# Nanobody design against a Ranunculaceae S-protein homolog

The target was an S-protein homolog from Ranunculaceae, or possibly one domain of it: MGFGFSSNKIHGSKLTQLLLVAVMFLLWECSSVSGQRWISQIKTTVSVWNQLSENSTQHTGLYLHCKSADDDLGPHVLGVGQEFKWKFYVNIWETTLFWCYMAWIDTDGRQVQGSFDVYKAKRDYRKSGYHYCPRYVKRRGIYGNGPEPMFTWAPKE

The starting nanobody, numbered sequentially rather than by an antibody scheme: QVQLVESGGGLVQAGGSLRLSCAASGRTDGIAFTGWFRQAPGKEREFVAVVYWVGDSTDYAHSVKGRFTISRDNAKNTVYLQMNSLKPEDTAVYYCAVLQVPPPRSGKYYWGQGTQVTVSS

Here is the predicted structure of the unmutated complex.
């Protein structure tokens, strides 16, 4: 559980008011601008790209549905070369996590699907250039900034 | 649980047309896409066309582009495959399939029983 929730800003002599508001909002639907709640004041961006036709003339749509514990980002279909991106603050405990369900159909009719932790603060915050995490969906797997896939699709039966 | 019923197959002369229907019933919410596949005798099943419910985008196998059109009617929970300029090599059993994506992290594929399309020369 992170301190990613905010419903109020903190100003000047607001420390006293924060204490009063905190007592009244013990279920904590409030957010604050306190630097102690976020590991950085700069939002992290995750971007998922459909690159399923790389080295192929066939264009394949990518079904994508991403969620965190607190957010449902809704379903999307990406055409080849299209992206879906979102921004968020990483909590100070580094427990921020987004997972995405993905599905597409290969040229031979093989139905390909999987669910992947496309952003995981304990894995990604210090390794992915801090604030931008691209994820390239390719036929061999899902790639980040490195030459090897972060995830691979299930083996062919 | 989704039930799929294909219809519209039959015998047609080369150059002719057929329209296949795939009617979905049962729990039809959460369908991510509907696709058509075909299998000729002695061959592996191959992709034909797909329509995605989000955004209404479509895609086609190279061998059918320009001749086949996939479409959907949300009110009837039905997906159609309009097949024009049919060739003998289009002869196959045609199957529809859907990917239903219930929460949380995985979907399930459902297949119809298949409908025979035969194209005579």
């Amino acid at each position: 559980m992170g301190f990613g929730f905010s419903s109020n800003k903190i100003h000047g002599s607001k420390l006293t008011q924060l204490l009063l508001v905190a007592v009244m909002f013990l279920l904590w639907e409030c957010s604050s601008v306190s630097g102690q709640r976020w590991i950085s004041q700069i939002k992290t961006t995750v971007s998922v790209w459909n690159q399923l036709s790389e080295n192929s003339t066939q264009h394949t749509g990518l079904y994508l549905h991403c969620k965190s514990a607190d957010d449902d980002l809704g379903p999307h279909v990406l055409g080849v070369g299209q992206e879906f991106k979102w921004k968020f603050y990483v909590n100070i405990w580094e427990t921020t996590l987004f997972w995405c369900y993905m599905a597409w159909i290969d040229t031979d009719g093989r139905q390909v699907q999987g669910s992947f932790d496309v952003y995981k603060a304990k894995r990604d915050y210090r390794k992915s250039g801090y604030h931008y995490c691209p994820r390239y969906v390719k036929r061999r797997g899902i790639y980040g900034n490195g030459p090897e896939p972060m995830f691979t699709w299930a083996p062919k039966e | 649980q989704v039930q799929l019923v294909e219809s519209g197959g039959g015998l047609v002369q080369a150059g002719g047309s057929l329209r296949l229907s795939c009617a979905a019933s049962g729990r039809t919410d959460g369908i991510a896409f509907t696709g058509w596949f075909r299998q000729a005798p002695g061959k592996e099943r191959e992709f034909v066309a797909v329509v995605y419910w989000v955004g209404d985008s479509t895609d086609y196998a190279h061998s059918v582009k320009g001749r086949f059109t996939i479409s959907r009617d949300n009110a009837k929970n039905t997906v159609y495959l309009q097949m024009n300029s049919l060739k003998p090599e289009d002869t196959a059993v045609y199957y529809c399939a859907v990917l239903q994506v219930p929460p949380p992290r995985s979907g399930k594929y459902y297949w119809g029983q298949g409908t025979q399309v035969t194209v005579s020369s």

All structures and binding effects described here were computed, not measured.

Variant 1. The swaps D to N at position 59 in CDR2 and G to N at position 107 in CDR3 were together predicted to be harmful. Neither this variant nor the starting design could be placed reliably on the target, so no contacts explained the result. Both swaps were dropped.

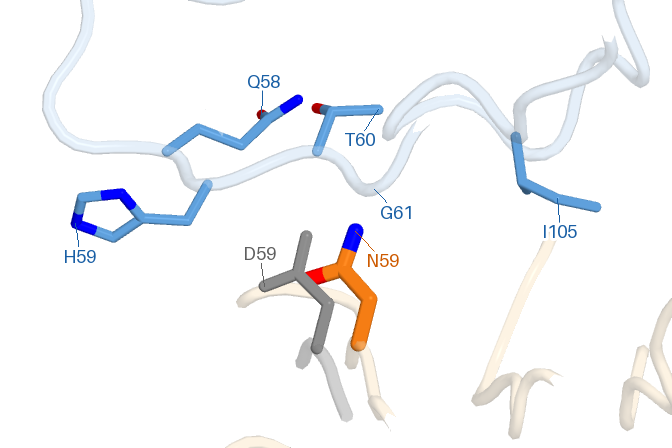
D to N at binder position 59 near target H59, T60 and G61, with the old side chain in gray, the new one in orange and target residues in blue. Only one of the repeated predictions is pictured each time, with dashes for its possible hydrogen bonds; a bond that most other predictions lack is treated as absent in the text.

Variant 2. Changing L to F at position 99 in CDR3 was predicted to be harmful. The binding mode remained uncertain with the aromatic side chain, leaving no structural explanation, and L99 stayed.

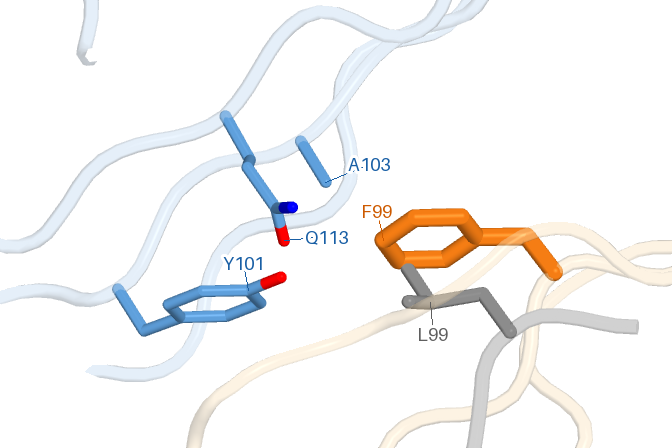
L to F at binder position 99, with target Y101, A103 and Q113.

Variant 3. For G to I at position 107, the predicted effect was harmful. A branched side chain restricts a backbone that glycine leaves flexible, but without a dependable model of the complex, that cause could not be checked. The starting design remained the best so far.

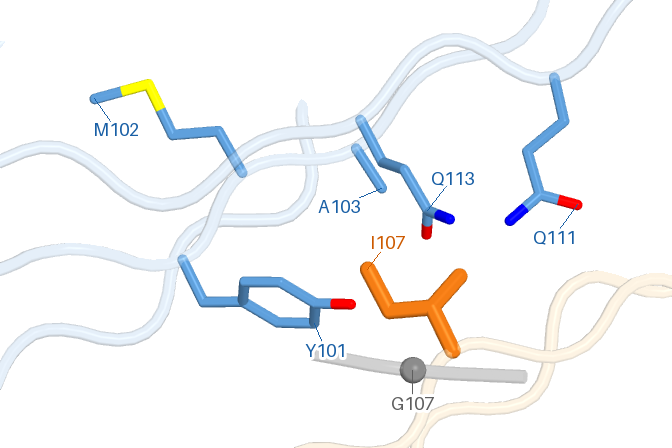
G to I at binder position 107, with target Y101, A103 and Q113.

Variant 4. The swap of P to D at position 103 in CDR3 was predicted to be very helpful. The nanobody now took up a well-defined position on the target, although binder D103 itself only grazed target K67. An acid suits the neighborhood of a lysine, but so light a contact hardly explained the gain, and removing proline may also have let the loop adopt a better shape. This became the best design so far.

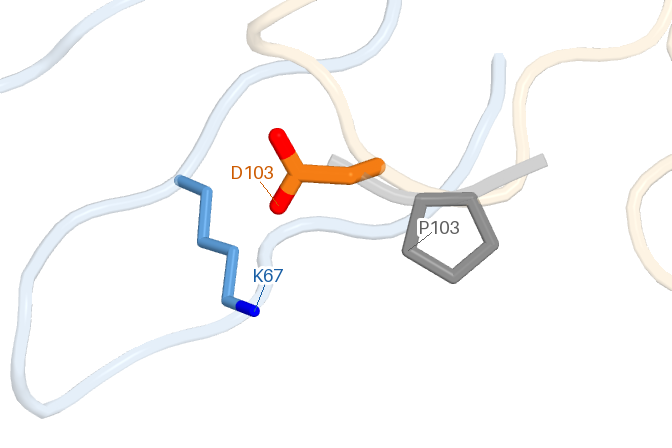
P to D at binder position 103, with target K67.

Variant 5. Next door, P to Y at position 104 was predicted to be very harmful. Binder P104 had rested against target H65 and K67 and made a backbone hydrogen bond to target S115, whereas tyrosine kept only the H65 contact. The salt bridge from binder R105 to target D117 also vanished, and binder F47 shifted from target I105 to T107. The compact, rigid proline probably held the loop against these strands, and it was retained.

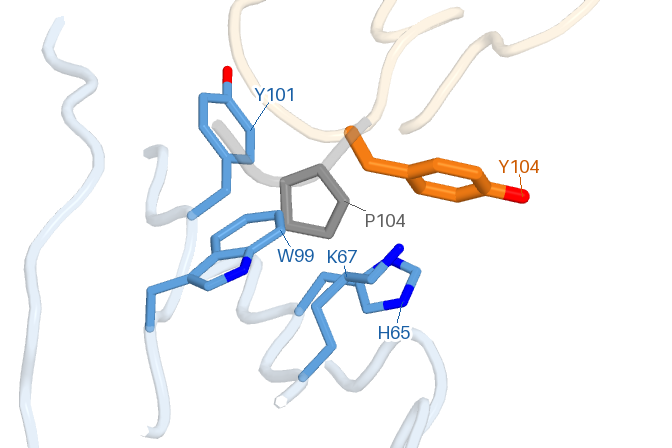
P to Y at binder position 104, with target H65, K67, W99 and Y101.

Variant 6. Two CDR2 swaps, S to Y at position 57 and D to N at position 59, were jointly predicted to be helpful. Binder S57 had only brushed target V77, while Y57 lay against target G61 and V77 and hydrogen-bonded to the backbone of H59 and G61. Binder N59 turned a faint contact with that same target loop into a hydrogen bond to the H59 backbone.

Binder Y52 also gained a hydrogen bond to the target G61 backbone and contact with Y63, and binder D103 formed a salt bridge with target K67. Contacts from binder F37 to target I105 and from binder L99 to target Y101 were lost. The exposed loop backbone seemed to suit neutral hydrogen-bonding side chains, though neither swap could be credited alone. Both entered the best design so far.

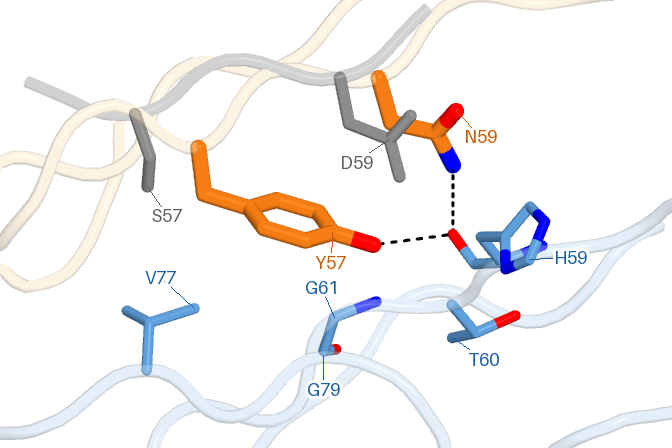
S to Y at binder position 57 and D to N at position 59, with target H59, T60, G61 and V77.

Variant 7. Replacing L with Y at position 99 was predicted to be very harmful. Binder L99 had made only light contact with target Y101, A103 and Q113, yet with tyrosine the complex could no longer be modelled reliably. Phenylalanine had also fared poorly here, suggesting little room for a ring at the base of CDR3. Leucine was kept.

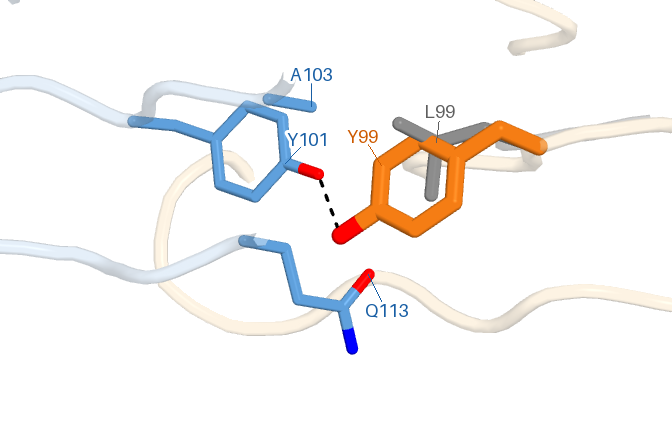
L to Y at binder position 99, with target Y101, A103 and Q113.

Variant 8. In CDR2, V to Y at position 54 was predicted to be harmless, with no clear benefit. Binder V54 had sat against target P75, and tyrosine kept that contact while reaching target Y63. Binder Y57 gained hydrogen bonds to target Q82 and the G79 backbone but lost its packing against G61. These changes may have offset one another, and the swap was not adopted.

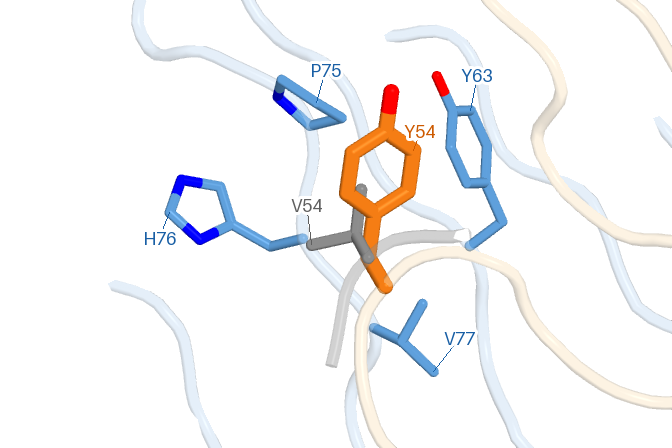
V to Y at binder position 54, with target Y63, P75, H76 and V77.

Variant 9. The swap of R to M at position 105 in CDR3 was predicted to be very harmful. Binder R105 had lain against target W99, while methionine only skimmed W99, Y101 and S115. Binder D103 lost its salt bridge to target K67, and binder F37 left target Q111. Methionine lacks the flat, charged group that lets arginine stack on tryptophan and pair with an acid such as target D117, which probably mattered here. R105 stayed.

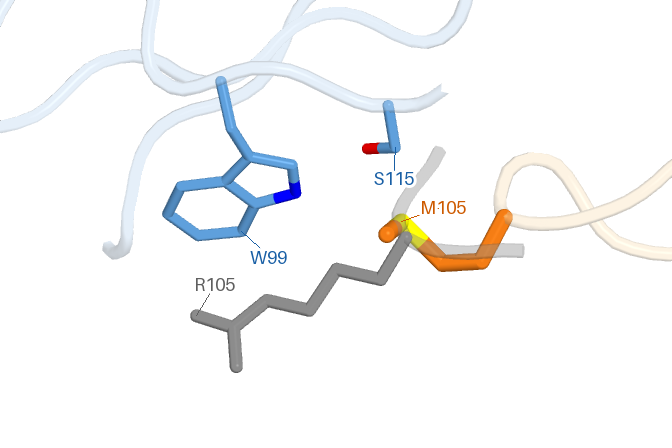
R to M at binder position 105, with target W99 and S115.

Variant 10. A change from V to I at position 101 in CDR3 was predicted to be very harmful. Both side chains packed against target Y63 and Y101, and the only contact lost was the salt bridge from binder D103 to target K67. The extra carbon may have displaced the loop from a snug site, but the contacts did not fully explain so large an effect. The swap was discarded.

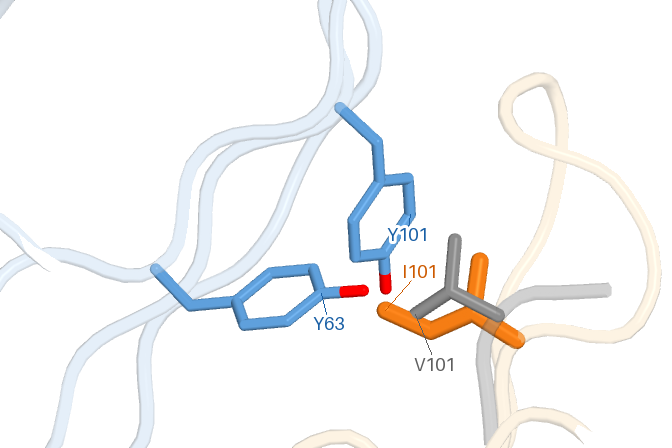
V to I at binder position 101, with target Y63 and Y101.

Variant 11. At the same site, V to K at position 101 was predicted to be very harmful. Lysine kept the contacts with target Y63 and Y101 and added packing and a hydrogen bond to target H65. However, the D103 salt bridge was lost again, as was the packing of binder F37 on target Q111 and binder Y57 on target G61. New hydrogen bonds elsewhere did not compensate. With isoleucine also disfavored, size seemed a likelier common cause than charge, and valine remained.

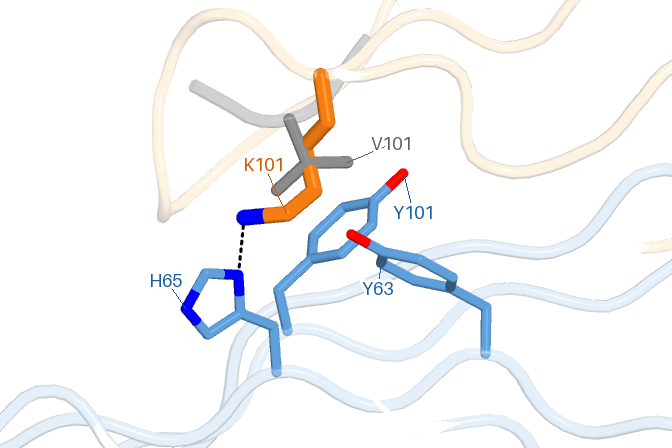
V to K at binder position 101, with target Y63, H65 and Y101.

Variant 12. In CDR1, F to Y at position 33 was predicted to be helpful. The ring still rested on target I105, and the added hydroxyl made a hydrogen bond to target Q111. Binder L99 also regained its packing against target Y101. Tyrosine probably suited this spot because it served a hydrophobic residue and a polar neighbor at once. This became the best design so far.

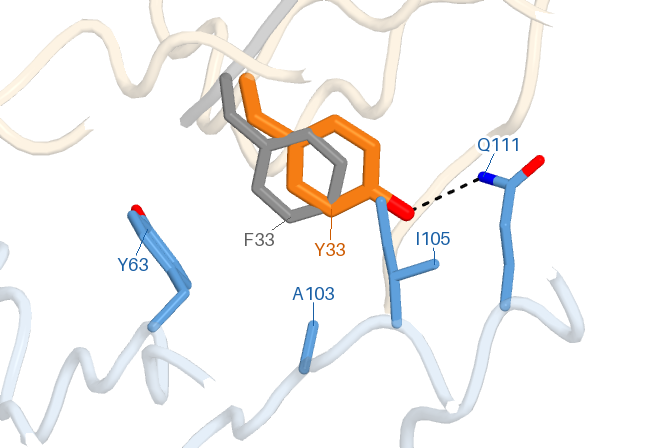
F to Y at binder position 33, with target Y63, A103, I105 and Q111.

Variant 13. Exchanging S for T at position 106 in CDR3 was predicted to be harmless, leaving the design about level. Either side chain merely grazed target Y101, so the extra methyl apparently had little to engage. Binder F47 picked up a contact with target G109 without evident benefit, and serine was kept.

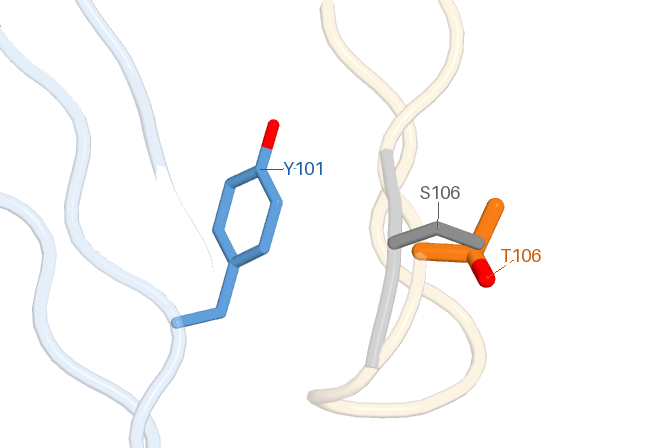
S to T at binder position 106, with target Y101.

Variant 14. The CDR3 swaps D to W at position 103 and S to L at position 106 were together predicted to be harmful. Binder L106 reached target Q113, G114 and A154, well beyond serine's faint contact with Y101. Binder W103 found no lasting partner, whereas D103 had lightly touched target K67. Binder P104 also came away from target H65 and K67, and binder L99 from target Y101. The loop seemed to have traded useful contacts for poorer ones, but neither swap could be singled out. Both were dropped.

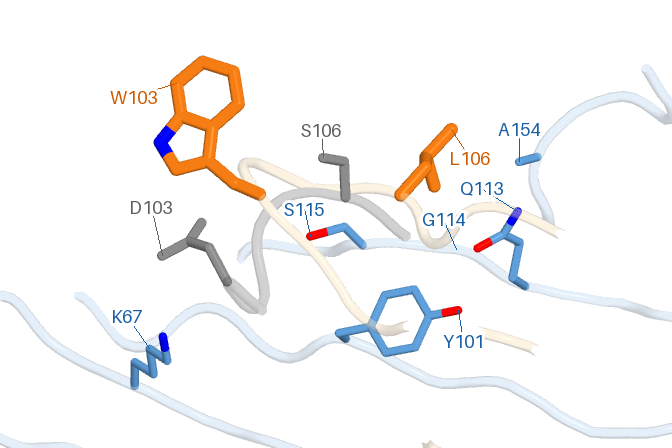
D to W at binder position 103 and S to L at position 106, with target K67, Y101, Q113, G114 and A154.

Variant 15. Swapping Y to R at position 52 in CDR2 was predicted to be very harmful. Binder Y52 had packed against target Y63 and V77 while hydrogen-bonding to the G61 backbone. With arginine, no reliable binding mode remained. A flexible, charged side chain was probably a poor match for this largely hydrophobic patch, and the swap was rejected.

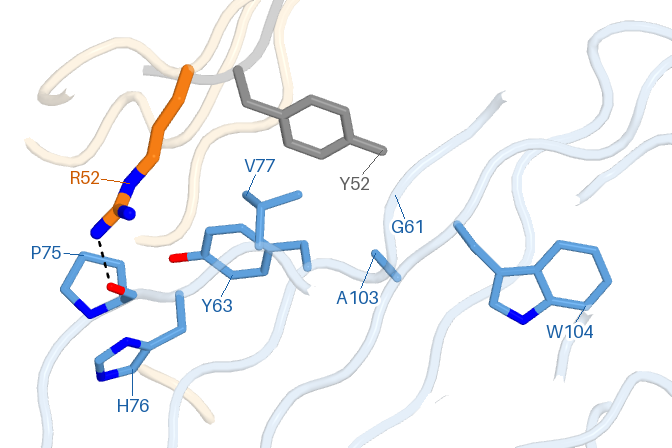
Y to R at binder position 52, with target G61, Y63 and V77.

Variant 16. For Y to W at position 52, the prediction was harmful. Tryptophan preserved the packing against target Y63 and V77 and added W104, but lost the hydrogen bond to the target G61 backbone. Its smaller penalty than arginine's suggested that a ring did part of the job and tyrosine's hydroxyl completed it. Y52 was retained.

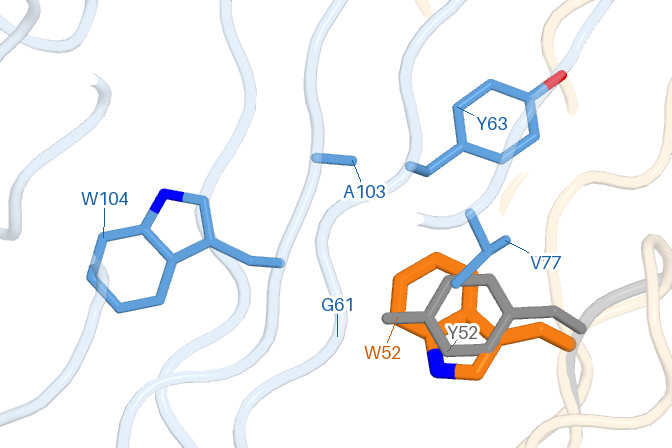
Y to W at binder position 52, with target G61, Y63, V77 and W104.

The best design overall was variant 12, predicted to be far better than the start and modelled with a confident interface. It carried F to Y at position 33, S to Y at position 57, D to N at position 59 and P to D at position 103.

Final sequence: QVQLVESGGGLVQAGGSLRLSCAASGRTDGIAYTGWFRQAPGKEREFVAVVYWVGDYTNYAHSVKGRFTISRDNAKNTVYLQMNSLKPEDTAVYYCAVLQVPDPRSGKYYWGQGTQVTVSS

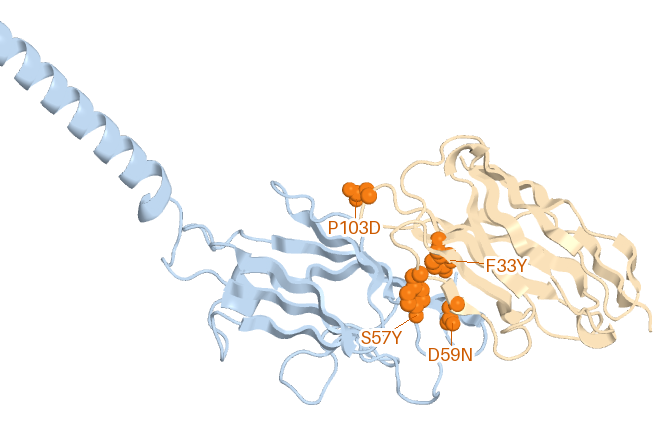
The final complex, with the target in pale blue, the binder in pale orange and side chains that differ from the start as orange spheres.

The predictions favored a binder that covered the target's strands and hydrogen-bonded to the loop at H59 to G61. That loop suited binder Y52 and Y57, whose rings also met target V77, with N59 alongside, although positions 57 and 59 improved only as a pair. Target I105 was covered by binder Y33, F47 and V50, with the Y33 hydroxyl reaching target Q111. Binder F37 and Y109 also packed against Q111.

In CDR3, the predictions favored L99 against target Y101, a small V101 against target Y63 and Y101, P104 against target H65 and K67, and R105 against target W99 and D117. Binder D103 accompanied the first well-defined complex, though its salt bridge to target K67 came and went. Binder positions 54 and 106 tolerated tyrosine and threonine, respectively, without gain.

The predictions argued against aromatic rings at binder positions 99 and 104, larger side chains at 101, and giving up the arginine at 105 or the tyrosine at 52. Additional contacts were no guide by themselves, since several variants that made new ones also lost established ones and fared worse.